# Designing a minibinder against ribonuclease VapC

The target, ribonuclease VapC from an Omnitrophica bacterium: MSAIVIDASVAVKWFLPEIHAEAAGRVLKSRRKLLAPDLIWAEIGNTLWKKNLRREITLKESHEILQDFLRFPLHICSSKALLNTAWSLAIQHNISVYDSLYLALAIGSDCCLITADRKFYESLRGKAIGKKVVWVEDAK

The starting binder, 75 residues long: QKKRSFRSYRMSPNFRDILLEVIREQGDKETKLSWLNFYIAVFLGNEDVEITEEDLAKFPNVDEIIKYVESLPEQ

Predicted starting complex, target first:
């Protein structure tokens, strides 16, 4: 079974009717093994916190989504195990260590990172490492 | 349907249906069980049931397992 790395920008779209939700659903339907660094849990929490702050979802809704997300069967890799590679990528490509953890996992697992974060995706265009990053609407 | 999602939030319209297709078509038993147990907890609201590989062998397909779980008494 092939694998992919996903980030919070994709995973949230399974739980909420946002733009690109259909494309995120197709990623799920591919039945590929879903990988993420353990940082993803904090990123989901932060995303839900922001949505509640902006009144896009209620506190009750945000808590329910968080609990359901914690049950989601992702294959989690330790950020500690990824950190040396992520640090090197961050220095080499001038990207955050946080984003570099996702890239490190994709490289180490010899697969792509699927993202719905336009700014992150665009920041890597033209770089060799950007070949590992696929825009959610372009994923197969 | 006696058991429904007890969630107040509005899910993406297709998530439940997509997940069922993933579960039905999943060839890897470990992955299938993980997704099936997620479905049971989240969409059927039953956190007391865990489907095992042995259970998977007892039923002709995932839909019959879901019907079985839906038929269980509520706590």
């Amino acid at each position: 079974m092939s694998a992919i790395v996903i980030d919070a920008s994709v995973a949230v779209k399974w739980f909420l009717p946002e733009i690109h939700a259909e494309a995120a659903g197709r990623v799920l339907k591919s039945r590929r093994k879903l990988l993420a660094p353990d940082l993803i849990w904090a990123e989901i929490g932060n995303t839900l916190w922001k949505k509640n702050l902006r009144r896009e979802i209620t506190l009750k809704e945000s808590h329910e989504i968080l609990q359901d997300f914690l049950r989601f069967p992702l294959h989690i890799c330790s950020s500690k195990a990824l950190l040396n590679t992520a640090w090197s990528l961050a220095i080499q490509h001038n990207i955050s260590v946080y984003d570099s953890l996702y890239l490190a996992l994709a490289i180490g697992s010899d697969c792509c990172l699927i993202t719905a974060d336009r700014k992150f995706y665009e920041s890597l265009r033209g770089k060799a490492i950007g070949k590992k990053v696929v825009w959610v609407e372009d994923a197969k | 349907q006696k058991k429904r999602s007890f969630r107040s939030y509005r899910m993406s319209p297709n998530f439940r249906d997509i997940l069922l297709e993933v579960i039905r078509e999943q060839g890897d038993k470990e992955t299938k069980l993980s997704w099936l147990n997620f479905y049971i907890a989240v969409f059927l609201g039953n956190e007391d049931v865990e489907i095992t590989e042995e259970d998977l062998a007892k039923f002709p397909n995932v839909d019959e397992i879901i019907k079985y779980v839906e038929s269980l008494p509520e706590q």

The target's site combined a hydrophobic patch (Trp14, Phe15, Leu28, Phe72, Pro73) with an acidic stretch (Glu61, Glu64, Asp68) and basic residues such as Lys29, Arg31 and Arg71. The binder met it with an N-terminal loop and two helices.

All structures and mutation effects here were computed, not measured. Each candidate was compared with the parent sequence, meaning the best design up to that point.

## 1. Tyrosine 9 to arginine

The binder's loop residue Tyr9 lay against the target's Phe15, Glu61, Glu64, Ile65 and Asp68, hydrogen bonding to Glu64 and Asp68. With arginine, the modelled complex appeared less stable than the parent's. The binder could not be placed reliably, suggesting that charge complementarity could not replace the ring's fit.

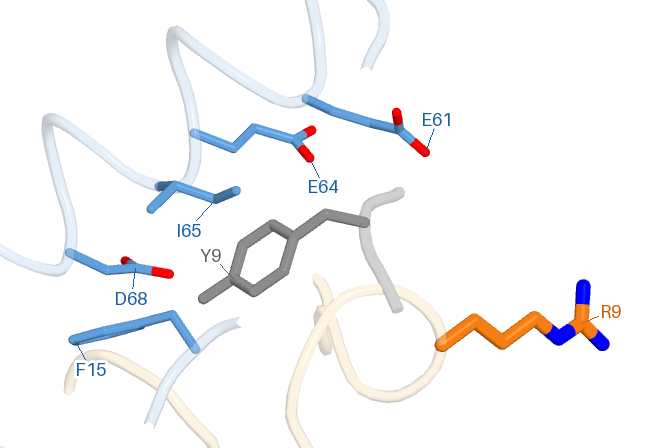
Tyrosine 9 to arginine, overlaid on the parent's pose near target Phe15, Glu64 and Asp68 (old side chain gray, new orange, target blue). Only one of the repeated predictions is pictured each time, with dashes for its possible hydrogen bonds; a bond that most other predictions lack is treated as absent in the text.

## 2. Serine 12 to alanine

Ser12, in the same binder loop, hydrogen bonded to the target backbone at Lys13 and Leu16. The mutation left the binder no more or less sticky in the prediction. Alanine rested against the target's Trp14, perhaps offsetting the lost bonds. The parent was retained.

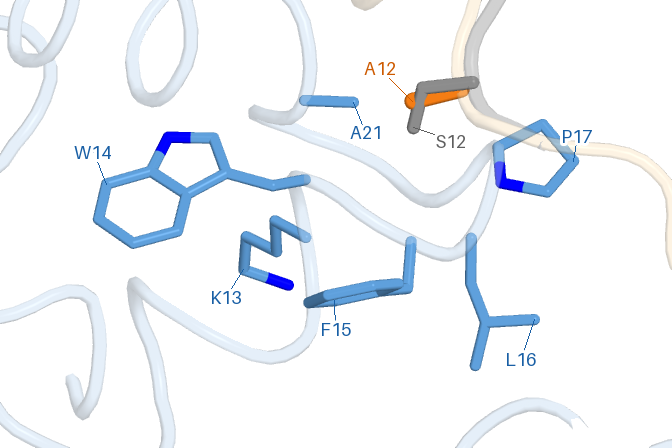
Serine 12 to alanine, with target Lys13, Trp14 and Leu16.

## 3. Methionine 11 to alanine

The binder's Met11 only grazed the target's Phe15, Pro17 and Asp68. The mutant was expected to bind more avidly, and became the parent sequence. Alanine itself made little contact, but binder Ser12 gained a backbone-to-backbone hydrogen bond with target Trp14, and binder Asn14 bonded to the backbone of target Glu22. Although some packing was lost elsewhere, removing bulk probably let the loop settle.

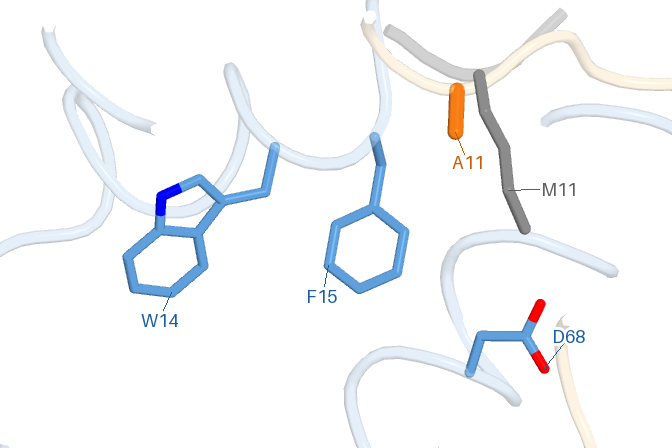
Methionine 11 to alanine, with target Trp14, Phe15 and Asp68.

## 4. Aspartate 48 to glycine

Asp48, in a binder loop beyond the second helix, had no lasting contact with the target. The predicted result was poorer binding. Glycine made no contact either, and the small shifts elsewhere offered no clear explanation.

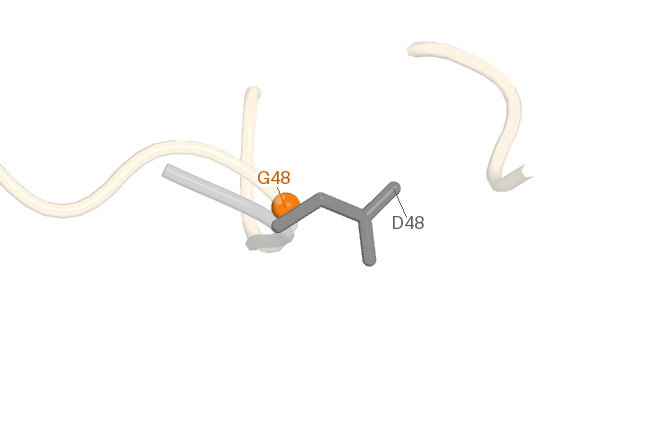
Aspartate 48 to glycine, with no target residue near enough to draw.

## 5. Arginine 10 to lysine, serine 12 to alanine, threonine 31 to glutamate

The binder's Arg10 brushed target residues 15 to 17, Ser12 bonded to the target's Lys13, Trp14 and Leu16, and Thr31, in the second helix, made no steady contact. This candidate showed a predicted gain in affinity and became the parent.

Lys10 remained peripheral, while Ala12 kept the backbone bond to target Trp14 and packed against it. Glu31 reached the target's Met1 and hydrogen bonded to its His75. That extension of the interface was a plausible cause, but it was never tested alone.

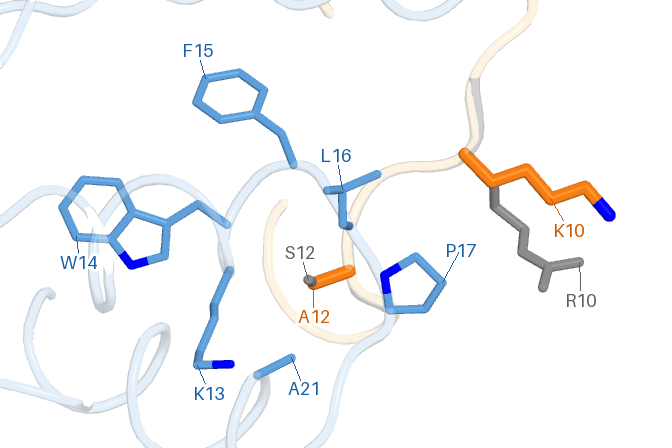
Serine 12 to alanine and arginine 10 to lysine, with target Trp14, Phe15, Leu16 and Pro17.

## 6. Tyrosine 9 to phenylalanine, asparagine 14 to leucine, phenylalanine 38 to tryptophan

The binder's Tyr9 lay along the acidic stretch, Asn14 bonded to target Glu22, and Phe38 sat against target Phe15, Arg71, Phe72 and Pro73. Computed binding was far weaker than the parent's.

Trp38 added a bond to the backbone of target Asp68, but Leu14 scarcely reached Glu22 and Phe9 lost steady contact. Losing the tyrosine hydroxyl may have loosened the loop, though the three effects could not be separated.

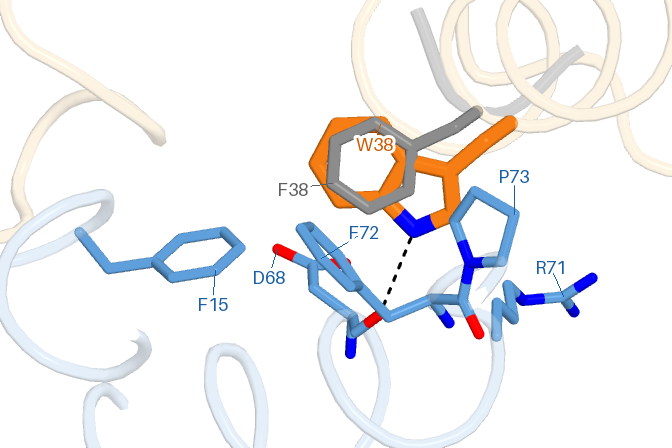
Phenylalanine 38 to tryptophan, with target Phe15, Asp68, Arg71, Phe72 and Pro73.

## 7. Tyrosine 9 to asparagine

This candidate changed only the binder's Tyr9, which spanned target Phe15, Ile65 and the acidic stretch. The predicted complex appeared less stable. Asn9 held no steady contact, and binder Ser8 lost its bonds to target Glu64. A short polar group apparently lacked the ring's reach and surface.

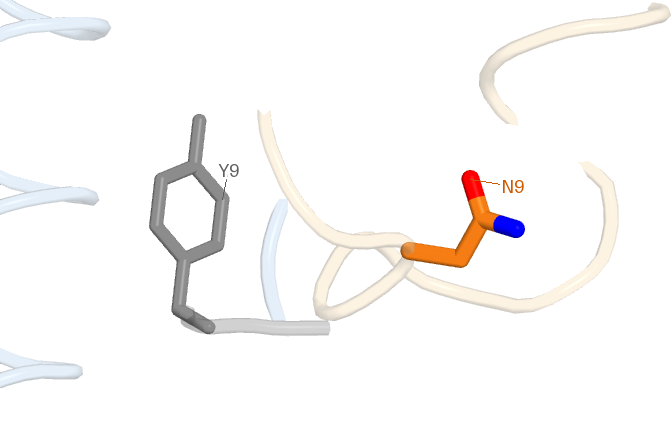
Tyrosine 9 to asparagine, with the parent overlaid on the new pose and no target residue near enough to draw.

## 8. Serine 8 to glutamate, tyrosine 9 to lysine, glutamine 26 to tyrosine

The binder's Ser8 and Tyr9 both bonded to target Glu64, while Gln26, between the helices, skimmed target Met1 and Arg31. The mutations made the modelled binder far less sticky. Tyr26 packed against Met1 and Arg31, but Glu8 and Lys9 disengaged. Removing the ring while placing a negative charge near Glu64 plausibly displaced the loop.

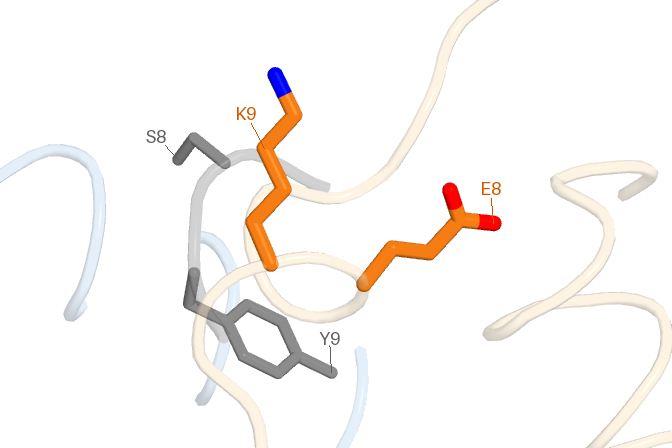
Tyrosine 9 to lysine and serine 8 to glutamate, with the parent overlaid on the new pose and no target residue near enough to draw.

## 9. Tyrosine 9 to valine

Here a small hydrophobic residue replaced the binder's Tyr9, with its packing and its bond to target Asp68. The mutant was expected to bind less avidly. Valine touched only the target's Glu61 and Ile65, seemingly too short to reach Phe15 and lacking a hydroxyl for Asp68.

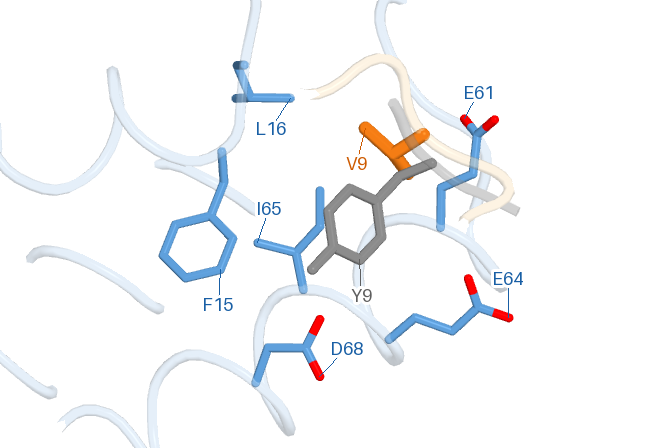
Tyrosine 9 to valine, with target Phe15, Glu61, Ile65 and Asp68.

## 10. Tryptophan 35 to tyrosine

Trp35, in the binder's second helix, had started out against the target's Leu28, Leu34, Phe72 and Pro73. The prediction was improved binding, and this candidate became the parent.

Tyrosine touched Leu28, Phe72 and Pro73 but not Leu34. Binder Ala11 now packed against target Phe15, and binder Glu21 against target Lys29, although binder Asn14 left target Glu22 and binder Glu25 lost its salt bridge to target Arg31. The smaller ring may have let the binder seat better.

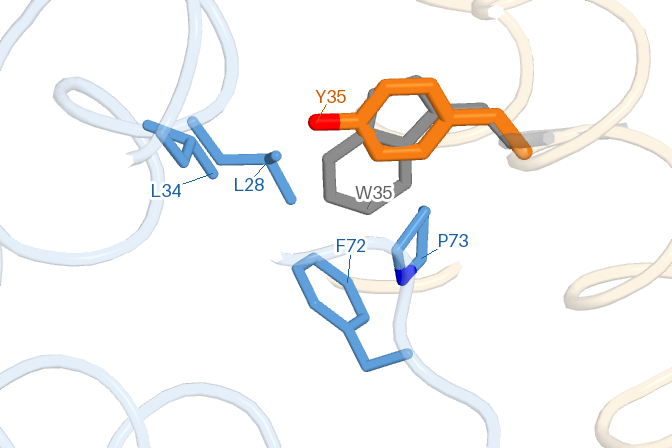
Tryptophan 35 to tyrosine, with target Leu28, Leu34, Phe72 and Pro73.

## 11. Alanine 41 to lysine

Ala41, further along that binder helix, touched the target's Arg71. Predicted affinity was essentially unchanged, and the parent stayed. Lysine also lay against Arg71, its flexibility perhaps keeping the like charges apart.

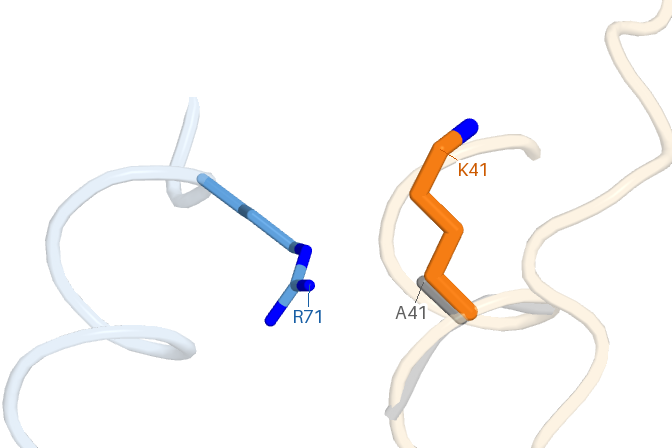
Alanine 41 to lysine, with target Arg71.

## 12. Alanine 11 to isoleucine

The binder's Ala11 nestled against the target's Phe15. Modelled binding was weaker with isoleucine. The new side chain hardly met Phe15, and binder Ala12 lost its packing and backbone bond with target Trp14. As with methionine, bulk here seemed to hold the loop away.

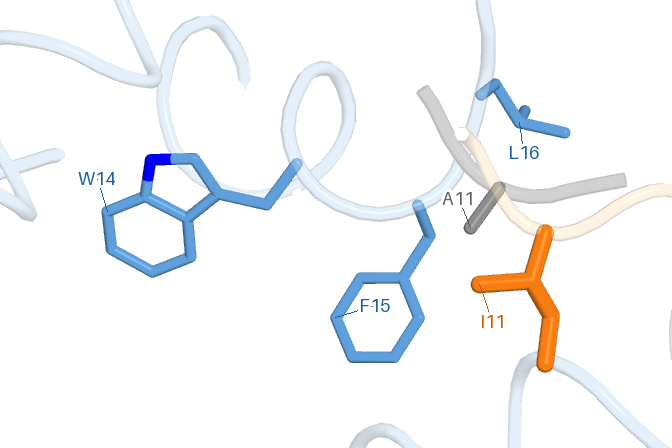
Alanine 11 to isoleucine, with target Trp14, Phe15 and Leu16.

## 13. Arginine 7 to tyrosine, lysine 10 to tyrosine, glutamate 31 to proline

The binder's Arg7 formed a salt bridge with target Asp68, Lys10 grazed target residues 15 to 17, and Glu31 engaged target Met1 and His75. The computed complex appeared far less stable.

Tyr7 hydrogen bonded to Asp68, but Tyr10 and Pro31 made no steady contact, and binder Tyr9 left target Phe15. The lost charge pair, a disturbed loop and proline in a helix could each have contributed.

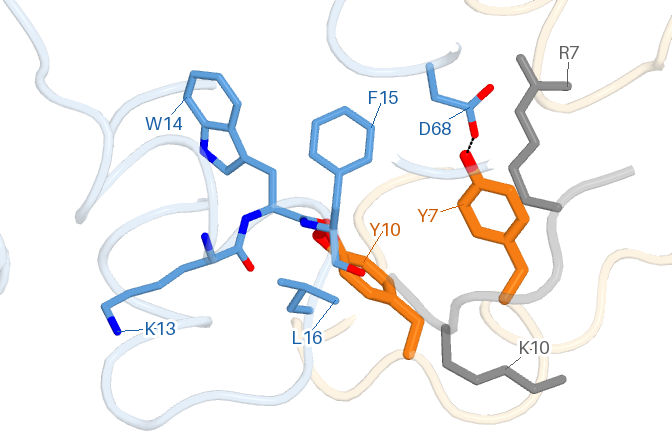
Arginine 7 to tyrosine and lysine 10 to tyrosine, with the parent overlaid on the new pose, near target Phe15, Leu16 and Asp68.

## 14. Phenylalanine 15 to tyrosine, glutamate 25 to threonine, alanine 41 to glycine

In the binder's first helix, Phe15 sat among the target's Trp14, Phe15, Leu28 and Phe72, and Glu25 touched target Arg31. Binder Ala41 touched target Arg71. The mutations rendered the binder far less sticky in the model.

Thr25 bonded to Arg31, but Gly41 nearly lost Arg71, and Tyr15 kept only Trp14 and Leu28. A hydroxyl may have suited this hydrophobic pocket poorly, although no candidate isolated it.

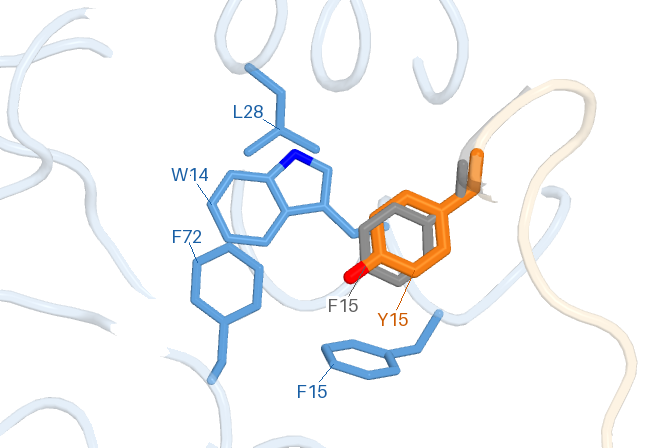
Phenylalanine 15 to tyrosine, with target Trp14, Phe15, Leu28 and Phe72.

## 15. Phenylalanine 15 to tryptophan

A larger ring replaced the binder's Phe15 in its aromatic pocket on the target. The mutant was predicted to bind less avidly. Tryptophan kept the same neighbors, but binder Ala11 left target Phe15 and binder Glu21 lost its salt bridge to target Lys29. The extra bulk probably nudged the binder out of position.

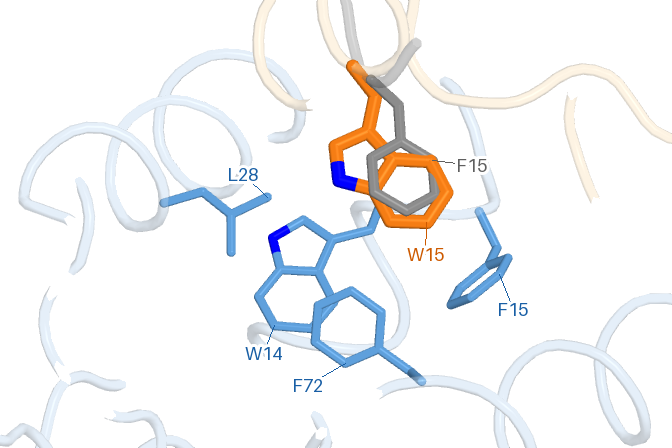
Phenylalanine 15 to tryptophan, with target Trp14, Phe15, Leu28 and Phe72.

## 16. Phenylalanine 15 to methionine

A flexible hydrophobic chain replaced the binder's Phe15 between the target's aromatic rings and Leu28. The computed outcome was poorer binding. Methionine touched the target's Trp14 and Leu28 but missed its Phe15 and Phe72. Together, the substitutions suggested that shape mattered as well as hydrophobicity.

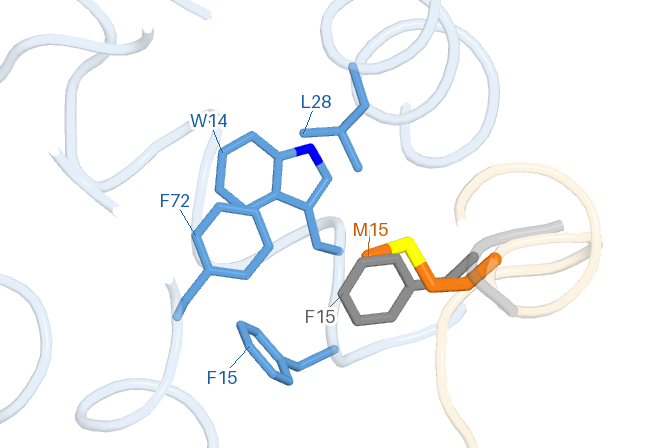
Phenylalanine 15 to methionine, with target Trp14, Phe15, Leu28 and Phe72.

## 17. Lysine 10 to tryptophan

The binder's Lys10 only brushed the target's Phe15, Leu16 and Pro17. The candidate showed a predicted loss of affinity. Tryptophan found no steady partner, binder Ala11 left target Phe15, and binder Ala12 lost its bond to target Trp14. The ring may have disturbed the loop around it.

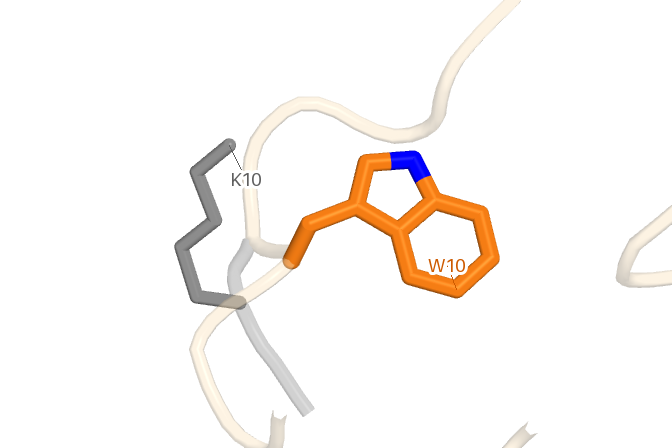
Lysine 10 to tryptophan, with no target residue near enough to draw.

## 18. Serine 8 to glycine, tyrosine 9 to isoleucine, glutamate 47 to aspartate

The binder's Ser8 and Tyr9 held the acidic stretch, while Glu47 packed against target Arg71 and formed a salt bridge with it. Predicted binding was weaker than the parent's. Asp47 kept the salt bridge, but Gly8 lost contact and Ile9 merely grazed target Pro17. The loop had probably slipped, though no single mutation could be blamed.

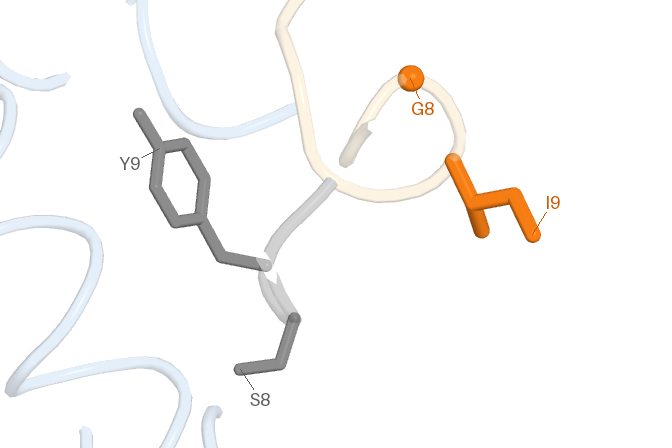
Tyrosine 9 to isoleucine and serine 8 to glycine, with the parent overlaid on the new pose and no target residue near enough to draw.

## The final design and what the target favored

Candidate 10 was the best overall, with a confidently modelled interface and predicted binding far stronger than the starting binder's. It carried arginine 10 to lysine, methionine 11 to alanine, serine 12 to alanine, threonine 31 to glutamate and tryptophan 35 to tyrosine.

Its sequence: QKKRSFRSYKAAPNFRDILLEVIREQGDKEEKLSYLNFYIAVFLGNEDVEITEEDLAKFPNVDEIIKYVESLPEQ

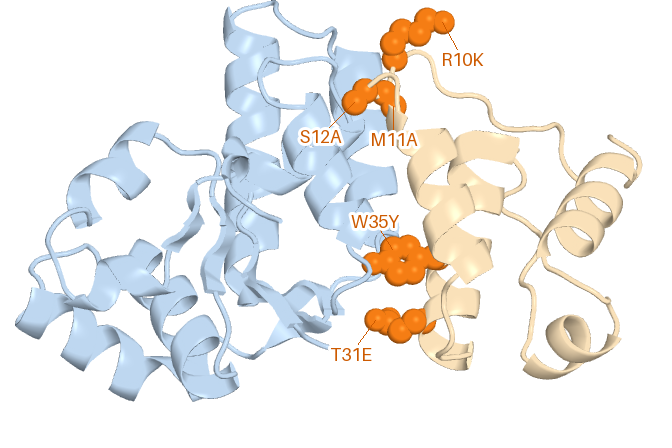
The final complex, with the target pale blue, the binder pale orange and the side chains changed from the start as orange spheres.

In the binder's loop, the predictions favored tyrosine at position 9, whose ring covered target Phe15 and Ile65 while it hydrogen bonded to Asp68. Every candidate that replaced it fared worse. They also favored alanine at 11, where a small side chain appeared to let residue 12 bond to the backbone of target Trp14. Serine and alanine both served at 12.

On the hydrophobic patch, the predictions favored phenylalanine at binder position 15 and tyrosine over tryptophan at 35, with binder Phe38 alongside. Around the edge, the best design paired binder Arg7 with target Asp68, Ser8 with Glu64, Glu21 with Lys29, Glu31 with His75 and Glu47 with Arg71, though none of these pairs was tested alone.

The predictions argued against bulk at binder position 11, tryptophan at 10, glycine at 48, and exchanging the well-fitted rings at 9 and 15 for side chains that offered only a suitable charge, greater size or general hydrophobicity.